The starting design is a 77-residue minibinder that rests its second and third helices against its target, a winged helix-turn-helix transcriptional regulator from Hyphomicrobiales. All structures and binding effects described here are predicted by computation; none is measured in a laboratory.

Target: MKPPPQYRVSCAADDEALARTAKALAHPARLALLRALSAERCCCGHLVRDLSQRDMTLAQSTVSQHLRVLVDAGLVTRTTCGVESYFNVNASALAAALDAFSTLKTSGAAETLPATQSFKKA

Starting binder: SLPSRAEYRERIERIAEEVLRLVARYMDEEEQRKYRRQFQDFLEFLDESEEENLAEAYQDFEKFVLSVLAAIEEKAQ

The two are predicted to dock like this:
């Protein structure tokens, strides 16, 4: 039985899990990889070429390193087909991460919280 | 007895200096700039890596070095 993802959104978001996600996103090459993968599923060779077109001339092993960071964070999935690996964005994980980041809004944005008042302290 | 982060970093820097001398000898300025940037990318990745991942990061660096040496060898022939 596999554990569920650690980054489920709650009122008291898990700051440790959110920090791990933020660390995985904190590199221009990893953001570019996520944009490329959002357009279509890609193997590592296509991603190297796509980044090169964006003036990011990275060695293939460096691109593989960045993909591994994204996979380990649960933001990208890896599927092996024959001798090649293909990568996809984990859309539900990315959406959950974006929701978790939205919880960092200031207290002045309380209207973004659920409308139920039973959760407020007496 | 695994190497420390500082030891891995010094190994990468020393290897980069030696390989980049060969690159400067056999390859043009655009290729020299590309490889210098790529060695810097590996140092940045090592600095970002957690302690338990340093050995794997260094193995990836070794694969890169072998590919650069193979490219230099082709130019020298």
């Amino acid at each position: 039985m596999k554990p569920p993802p650690q980054y489920r959104v709650s009122c008291a978001a898990d700051d440790e899990a959110l920090a791990r996600t933020a660390k995985a996103l904190a590199h221009p090459a990893r953001l570019a990889l996520l944009r490329a993968l959002s357009a279509e599923r890609c193997c590592c060779g296509h991603l190297v070429r796509d980044l090169s077109q964006r003036d990011m001339t990275l060695a293939q092993s460096t691109v593989s390193q960045h993909l591994r960071v994204l996979v380990d964070a649960g933001l990208v999935t890896r599927t092996t087909c024959g001798v090649e690996s293909y990568f996809n964005v984990n859309a539900s994980a990315l959406a959950a991460a974006l929701d978790a980041f939205s919880t960092l809004k200031t207290s002045g944005a309380a209207e973004t919280l659920p409308a139920t008042q039973s959760f407020k302290k007496a | 007895s695994l190497p420390s982060r500082a030891e891995y970093r010094e190994r990468i820097e020393r290897i980069a200096e030696e390989v980049l001398r060969l690159v400067a000898r056999y390859m043009d300025e655009e290729e020299q700039r590309k490889y210098r940037r790529q060695f810097q990318d590996f140092l940045e990745f090592l600095d970002e890596s957690e302690e338990e991942n340093l050995a794997e990061a260094y193995q990836d660096f070794e694969k890169f070095v072998l590919s650069v040496l193979a490219a230099i060898e082709e130019k020298a022939q």

From helix 2, the binder's Lys34, Gln38 and Asp41 meet the target loop running from Thr57 to Ala59, while Phe42 and Phe45 lie against the target helix carrying Gln65 and Val69. From helix 3, the binder's Phe64 covers target Ala59, and Asp60 hydrogen-bonds to target Gln65. The binder's Glu48 and Glu50 form salt bridges with target Arg30 and Lys23 respectively, and its Glu56 and Asp60 pair with target Arg68. Each mutant is made from, and compared with, the best design so far, called the baseline.

Q: Summarise the binding consequence of E48D.

A: Reduced binding is predicted. The binder's Glu48, on helix 2, pairs with target Arg30. Aspartate keeps the charge but is a carbon shorter, so it may fall short of its partner. The mutant cannot be placed reliably, which leaves this an inference.

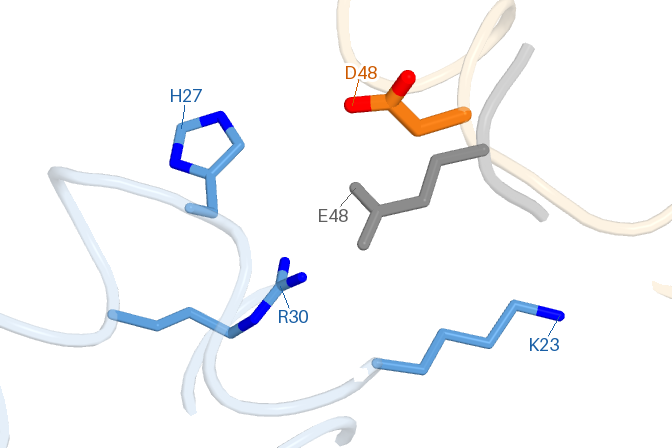
E48D near target Lys23, His27 and Arg30, with the old side chain gray, the new one orange and target residues blue. Only one of the repeated predictions is pictured each time, with dashes for its possible hydrogen bonds; only those that persist from model to model count as bonds in the text.

Q: How is binding affected by A57V?

A: Negatively, in the prediction. The binder's Ala57, on helix 3, only grazes target Gln65. Valine adds branched bulk, but the mutant's placement is uncertain, and so faint a contact does not explain the loss.

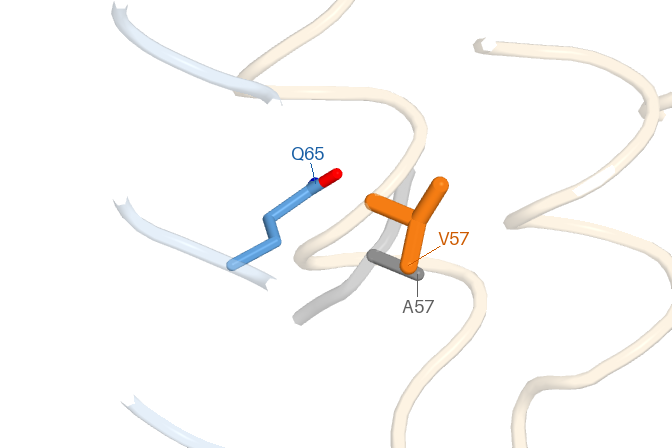
A57V beside target Gln65.

Q: Is F45M deleterious to binding?

A: Yes, it is predicted to be. The binder's Phe45, on helix 2, rests against target Gln65 and Val69. Methionine is also hydrophobic, but its flexible chain probably replaces a flat ring poorly. No dependable binding mode emerges.

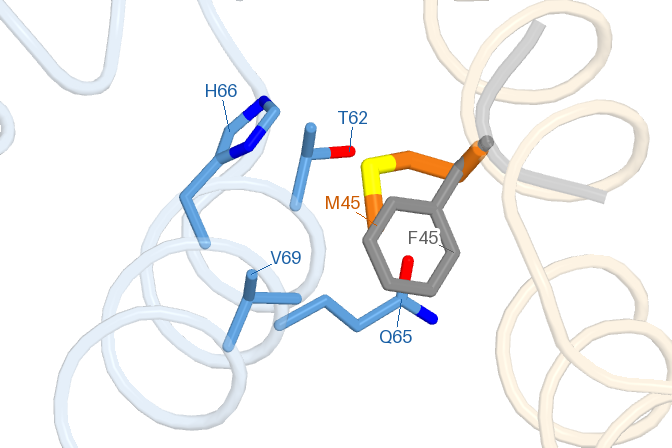
F45M with target Thr62, Gln65, His66 and Val69.

Q: Rate Q38D with F42N as a modification to the binder.

A: Most likely harmful, as modelled. On binder helix 2, Gln38 hydrogen-bonds to the backbone of target Thr57 and touches Ala59, while Phe42 leans on target Gln65. Both replacements are shorter and polar, and the mutant has no convincing pose. The blame cannot be divided between them.

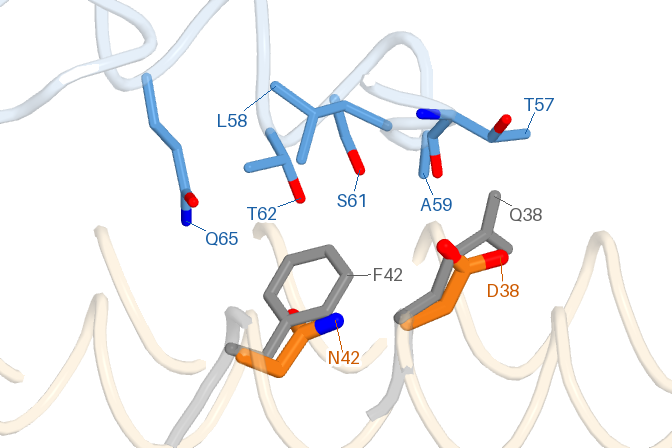
Q38D and F42N laid onto the baseline pose, with target Thr57, Leu58, Ala59, Ser61, Thr62 and Gln65.

Q: Summarise the binding consequence of E48D with F64L.

A: Reduced binding is predicted, with no reliable placement. Leucine offers less surface than the binder's Phe64 for covering target Ala59. However, E48D is unfavorable alone, so this says little about leucine itself.

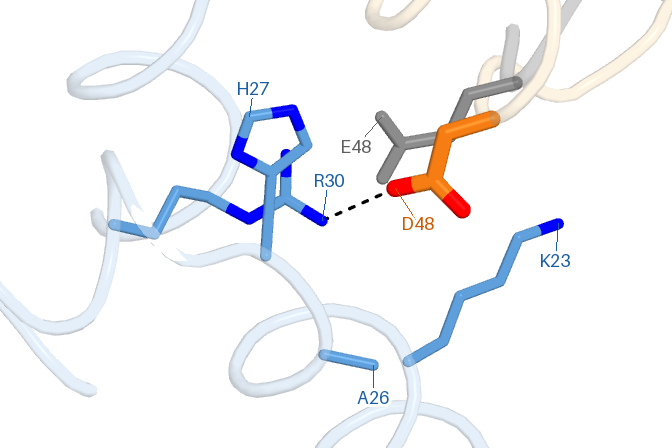
E48D with target Lys23, Ala26, His27 and Arg30.

Q: How is binding affected by F42E?

A: Hardly at all, in the prediction. A negative charge replaces the binder ring lying on target Gln65. The mutant's position on the target is uncertain, so this is weak evidence that the ring is dispensable, and the baseline stays.

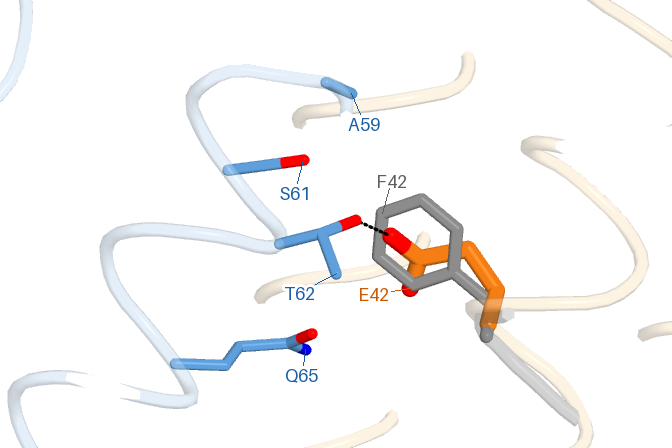
F42E with target Ala59, Ser61, Thr62 and Gln65.

Q: Is Q38N deleterious to binding?

A: Yes, the prediction is unfavorable. Asparagine retains the amide of the binder's Gln38 on a shorter arm, which may not reach the backbone of target Thr57. There is no trustworthy pose to confirm this.

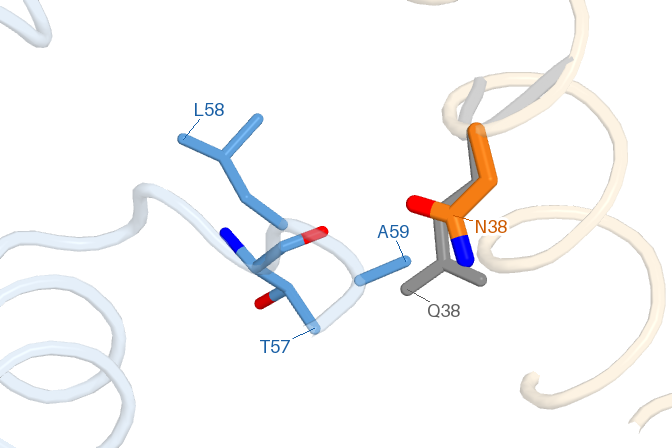
Q38N laid onto the baseline pose, with target Thr57, Leu58 and Ala59.

Q: Rate A57V with S67D.

A: Highly beneficial, as modelled, and this mutant becomes the baseline. On binder helix 3, Val57 brushes target Arg68 as well as Gln65, and Asp67 just reaches target Ala59, where serine had no lasting contact.

The larger change is a shift in pose. The binder's Gln38 now packs against target Leu58 and bonds to the backbone of Ala59 instead of Thr57. The binder's Lys34 leaves Thr57, and its Glu30 comes near the like-charged target Asp55. The new seating may matter more than either light touch. Since A57V alone is unfavorable, Asp67 appears important, but it is untested without Val57.

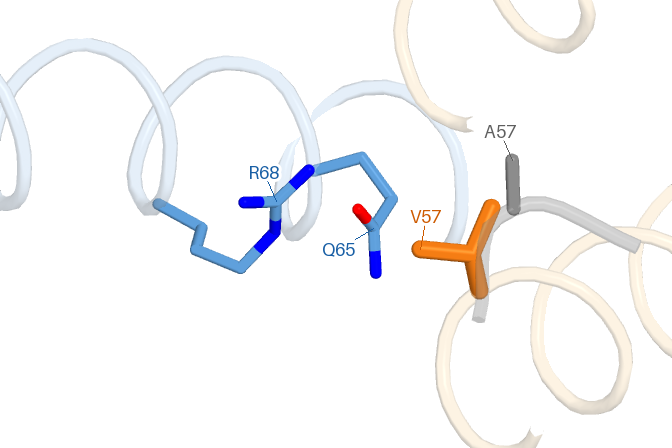
A57V with target Gln65 and Arg68.

Q: Summarise the binding consequence of S49A.

A: Enhanced binding is predicted, and Ala49 joins the baseline. This position lies in the binder loop between helices 2 and 3, and neither residue touches the target consistently. The contacts offer no explanation, though the loop's shape could be involved.

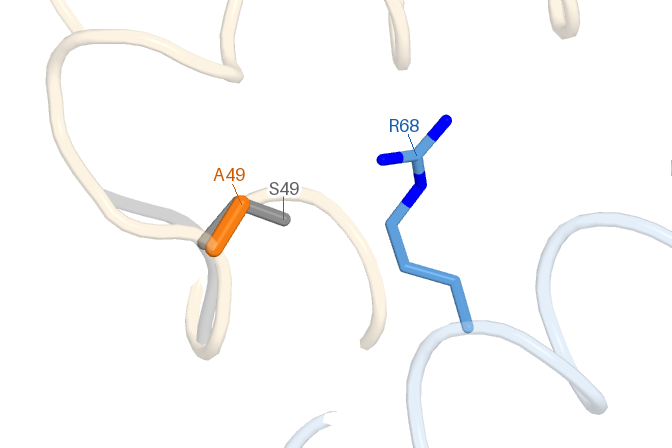
S49A with target Arg68.

Q: How is binding affected by N53R?

A: Positively, in the prediction, and Arg53 is carried forward. The binder's Asn53, on helix 3, only skims target Arg68. The longer arginine lies against that residue and forms a salt bridge with target Asp72. These gains seem to outweigh having two positive charges close together.

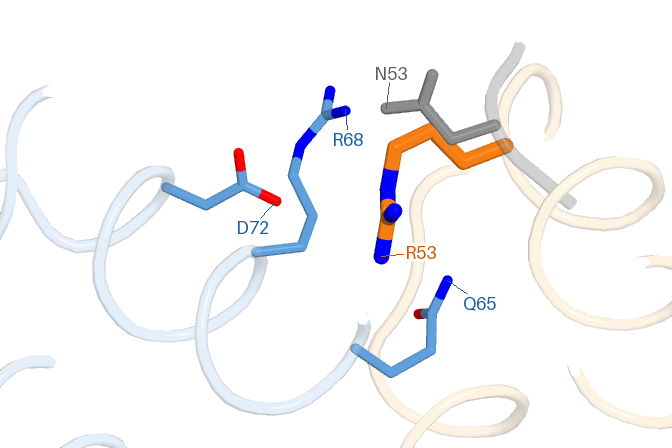
N53R with target Gln65, Arg68 and Asp72.

Q: Is R37W with D41K deleterious to binding?

A: Yes, severely so in the prediction. On binder helix 2, Arg37 lightly touches target His27 and Pro28, while Asp41 now hydrogen-bonds to target His27 and His66. Lysine cannot accept hydrogen bonds as aspartate does, and tryptophan adds rigid bulk. Either could be responsible, and the mutant finds no credible pose.

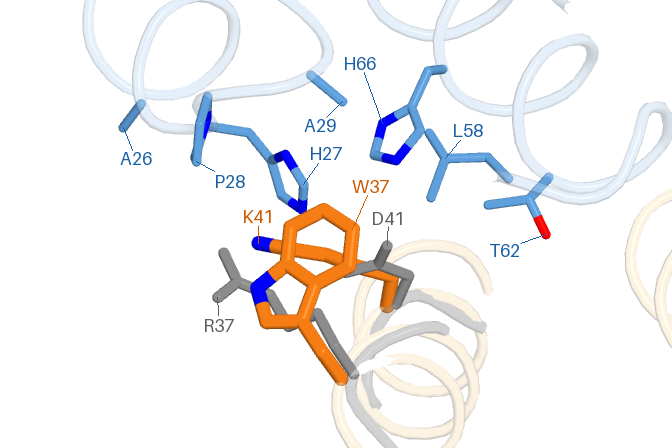
R37W and D41K laid onto the baseline pose, with target Ala26, His27, Pro28, Ala29, Leu58, Thr62 and His66.

Q: Rate F64N.

A: Most likely very harmful, as modelled. The binder's Phe64 covers target Ala59, and its backbone bonds to target Ser61. Asparagine exchanges both for a hydrogen bond to target Thr62, while the binder's Gln38 stops packing against that threonine. The polar contact appears a poor substitute for hydrophobic cover.

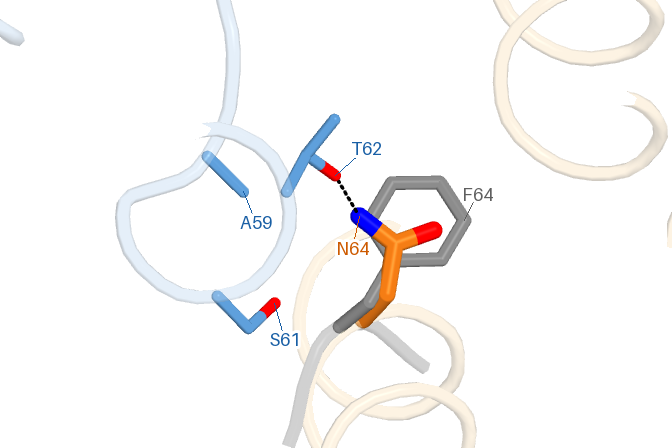
F64N with target Ala59, Ser61 and Thr62.

Q: Summarise the binding consequence of E50A.

A: Essentially unaltered binding is predicted, so the baseline stays. The binder's loop residue Glu50 pairs with target Lys23 in the starting design, but has no persistent partner in the current baseline. Alanine has none either, so there is apparently little to lose.

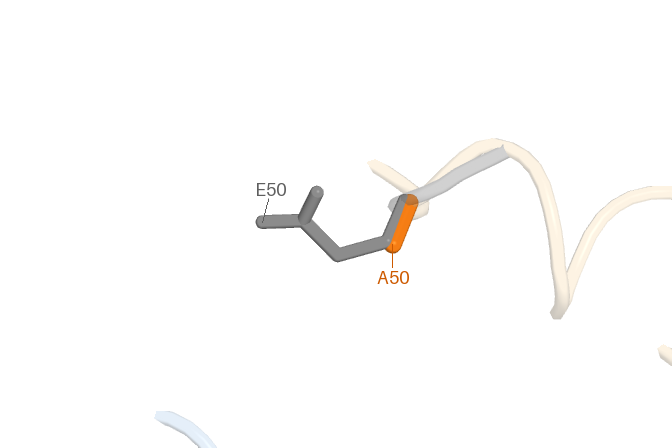
E50A, with no target residue close enough to draw.

Q: How is binding affected by E56L?

A: Very negatively, in the prediction. The binder's Glu56, on helix 3, forms a salt bridge with target Arg68, whereas leucine merely brushes target Gln65. Losing the acid may be especially costly with the binder's positive Arg53 also beside Arg68.

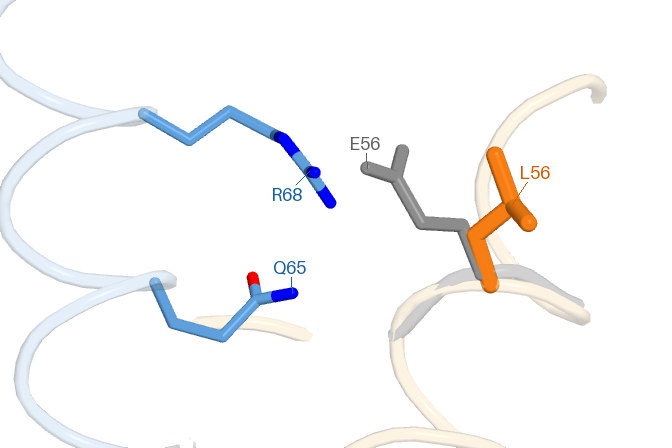
E56L with target Gln65 and Arg68.

Q: Is F64Q deleterious to binding?

A: Yes, a large loss is predicted. Like asparagine, glutamine bonds to target Thr62 but gives up Ala59 and Ser61. The binder's Gln38 also loses its hold on Thr62 and the Ala59 backbone. Both amide lengths fare badly, suggesting that the missing ring is the problem.

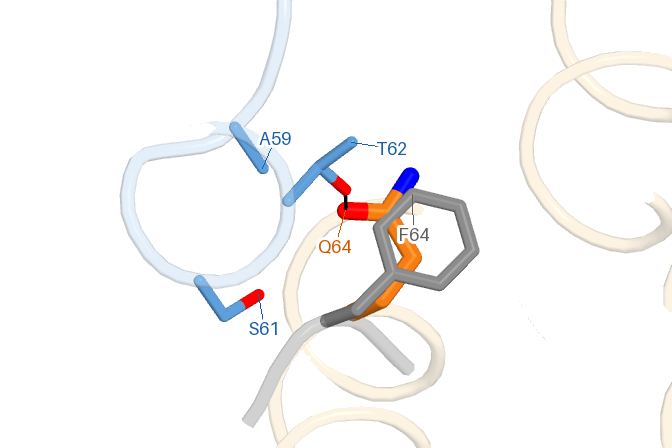
F64Q with target Ala59, Ser61 and Thr62.

Q: Rate F45Y.

A: Most likely very harmful, as modelled. The binder's Phe45 now nestles among target Thr62, Gln65, His66 and Val69. Tyrosine adds only a hydroxyl, yet no reliable pose remains. The site may lack room or a polar partner for that group.

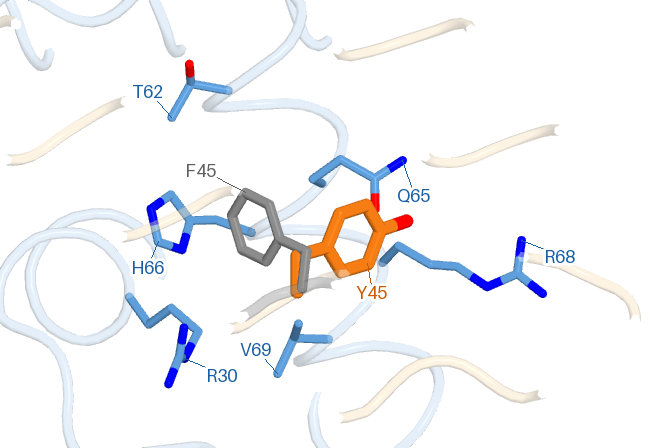
F45Y laid onto the baseline pose, with target Arg30, Thr62, Gln65, His66, Arg68 and Val69.

Q: Summarise the binding consequence of F45L with E56D.

A: Greatly reduced binding is predicted. The binder's Leu45 keeps target Thr62 and Gln65 but loses His66 and Val69. Its Asp56 retains the bridge to target Arg68 and adds a hydrogen bond to Gln65. The binder's Lys34 and Gln38 slip back to their starting contacts around target Thr57. An underfilled site at position 45 would fit the methionine result, though neither substitution is isolated here.

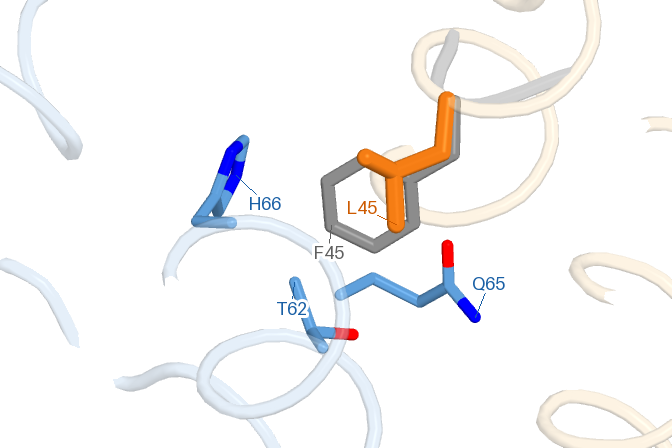
F45L with target Thr62, Gln65 and His66, the old binder laid onto the new pose.

The best design overall carries S49A, N53R, A57V and S67D. It is predicted to bind far better than the starting design, and its interface is modelled with confidence.

Final binder: SLPSRAEYRERIERIAEEVLRLVARYMDEEEQRKYRRQFQDFLEFLDEAEEERLAEVYQDFEKFVLDVLAAIEEKAQ

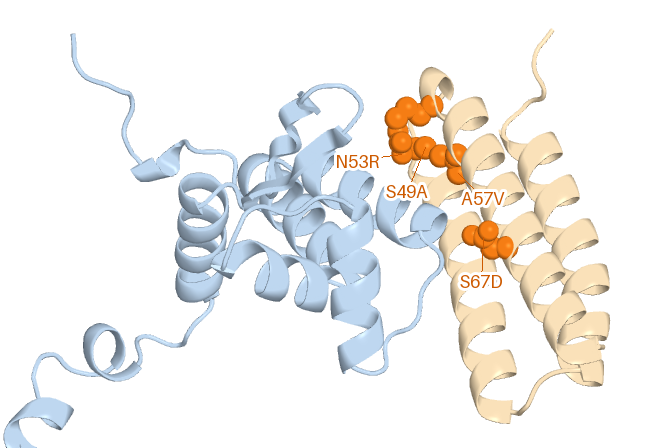
The final complex, with the target pale blue, the binder pale orange and side chains that differ from the start as orange spheres.

For this target, the predictions favor phenylalanine at binder position 45, among target Thr62, Gln65, His66 and Val69, and at position 64, over target Ala59. Around these rings they favor polar side chains of suitable reach: Gln38 for the target's Ala59 backbone and Thr62, an acid at 56 for target Arg68, Arg53 for target Asp72, and Glu48, which ends up paired with target Lys23. The binder's Asp41 bonds to target His27 and His66, and its Asp60 to Ser61 and Gln65, though neither is tested alone. Val57 and Asp67 are favored as a pair, and Ala49 helps without a lasting contact. Position 50 looks tolerant, while the evidence at 42 is inconclusive.

The predictions argue against methionine or tyrosine at 45, amides at 64, leucine at 56, shorter side chains at 38 or 48, and the combination of Trp37 with Lys41.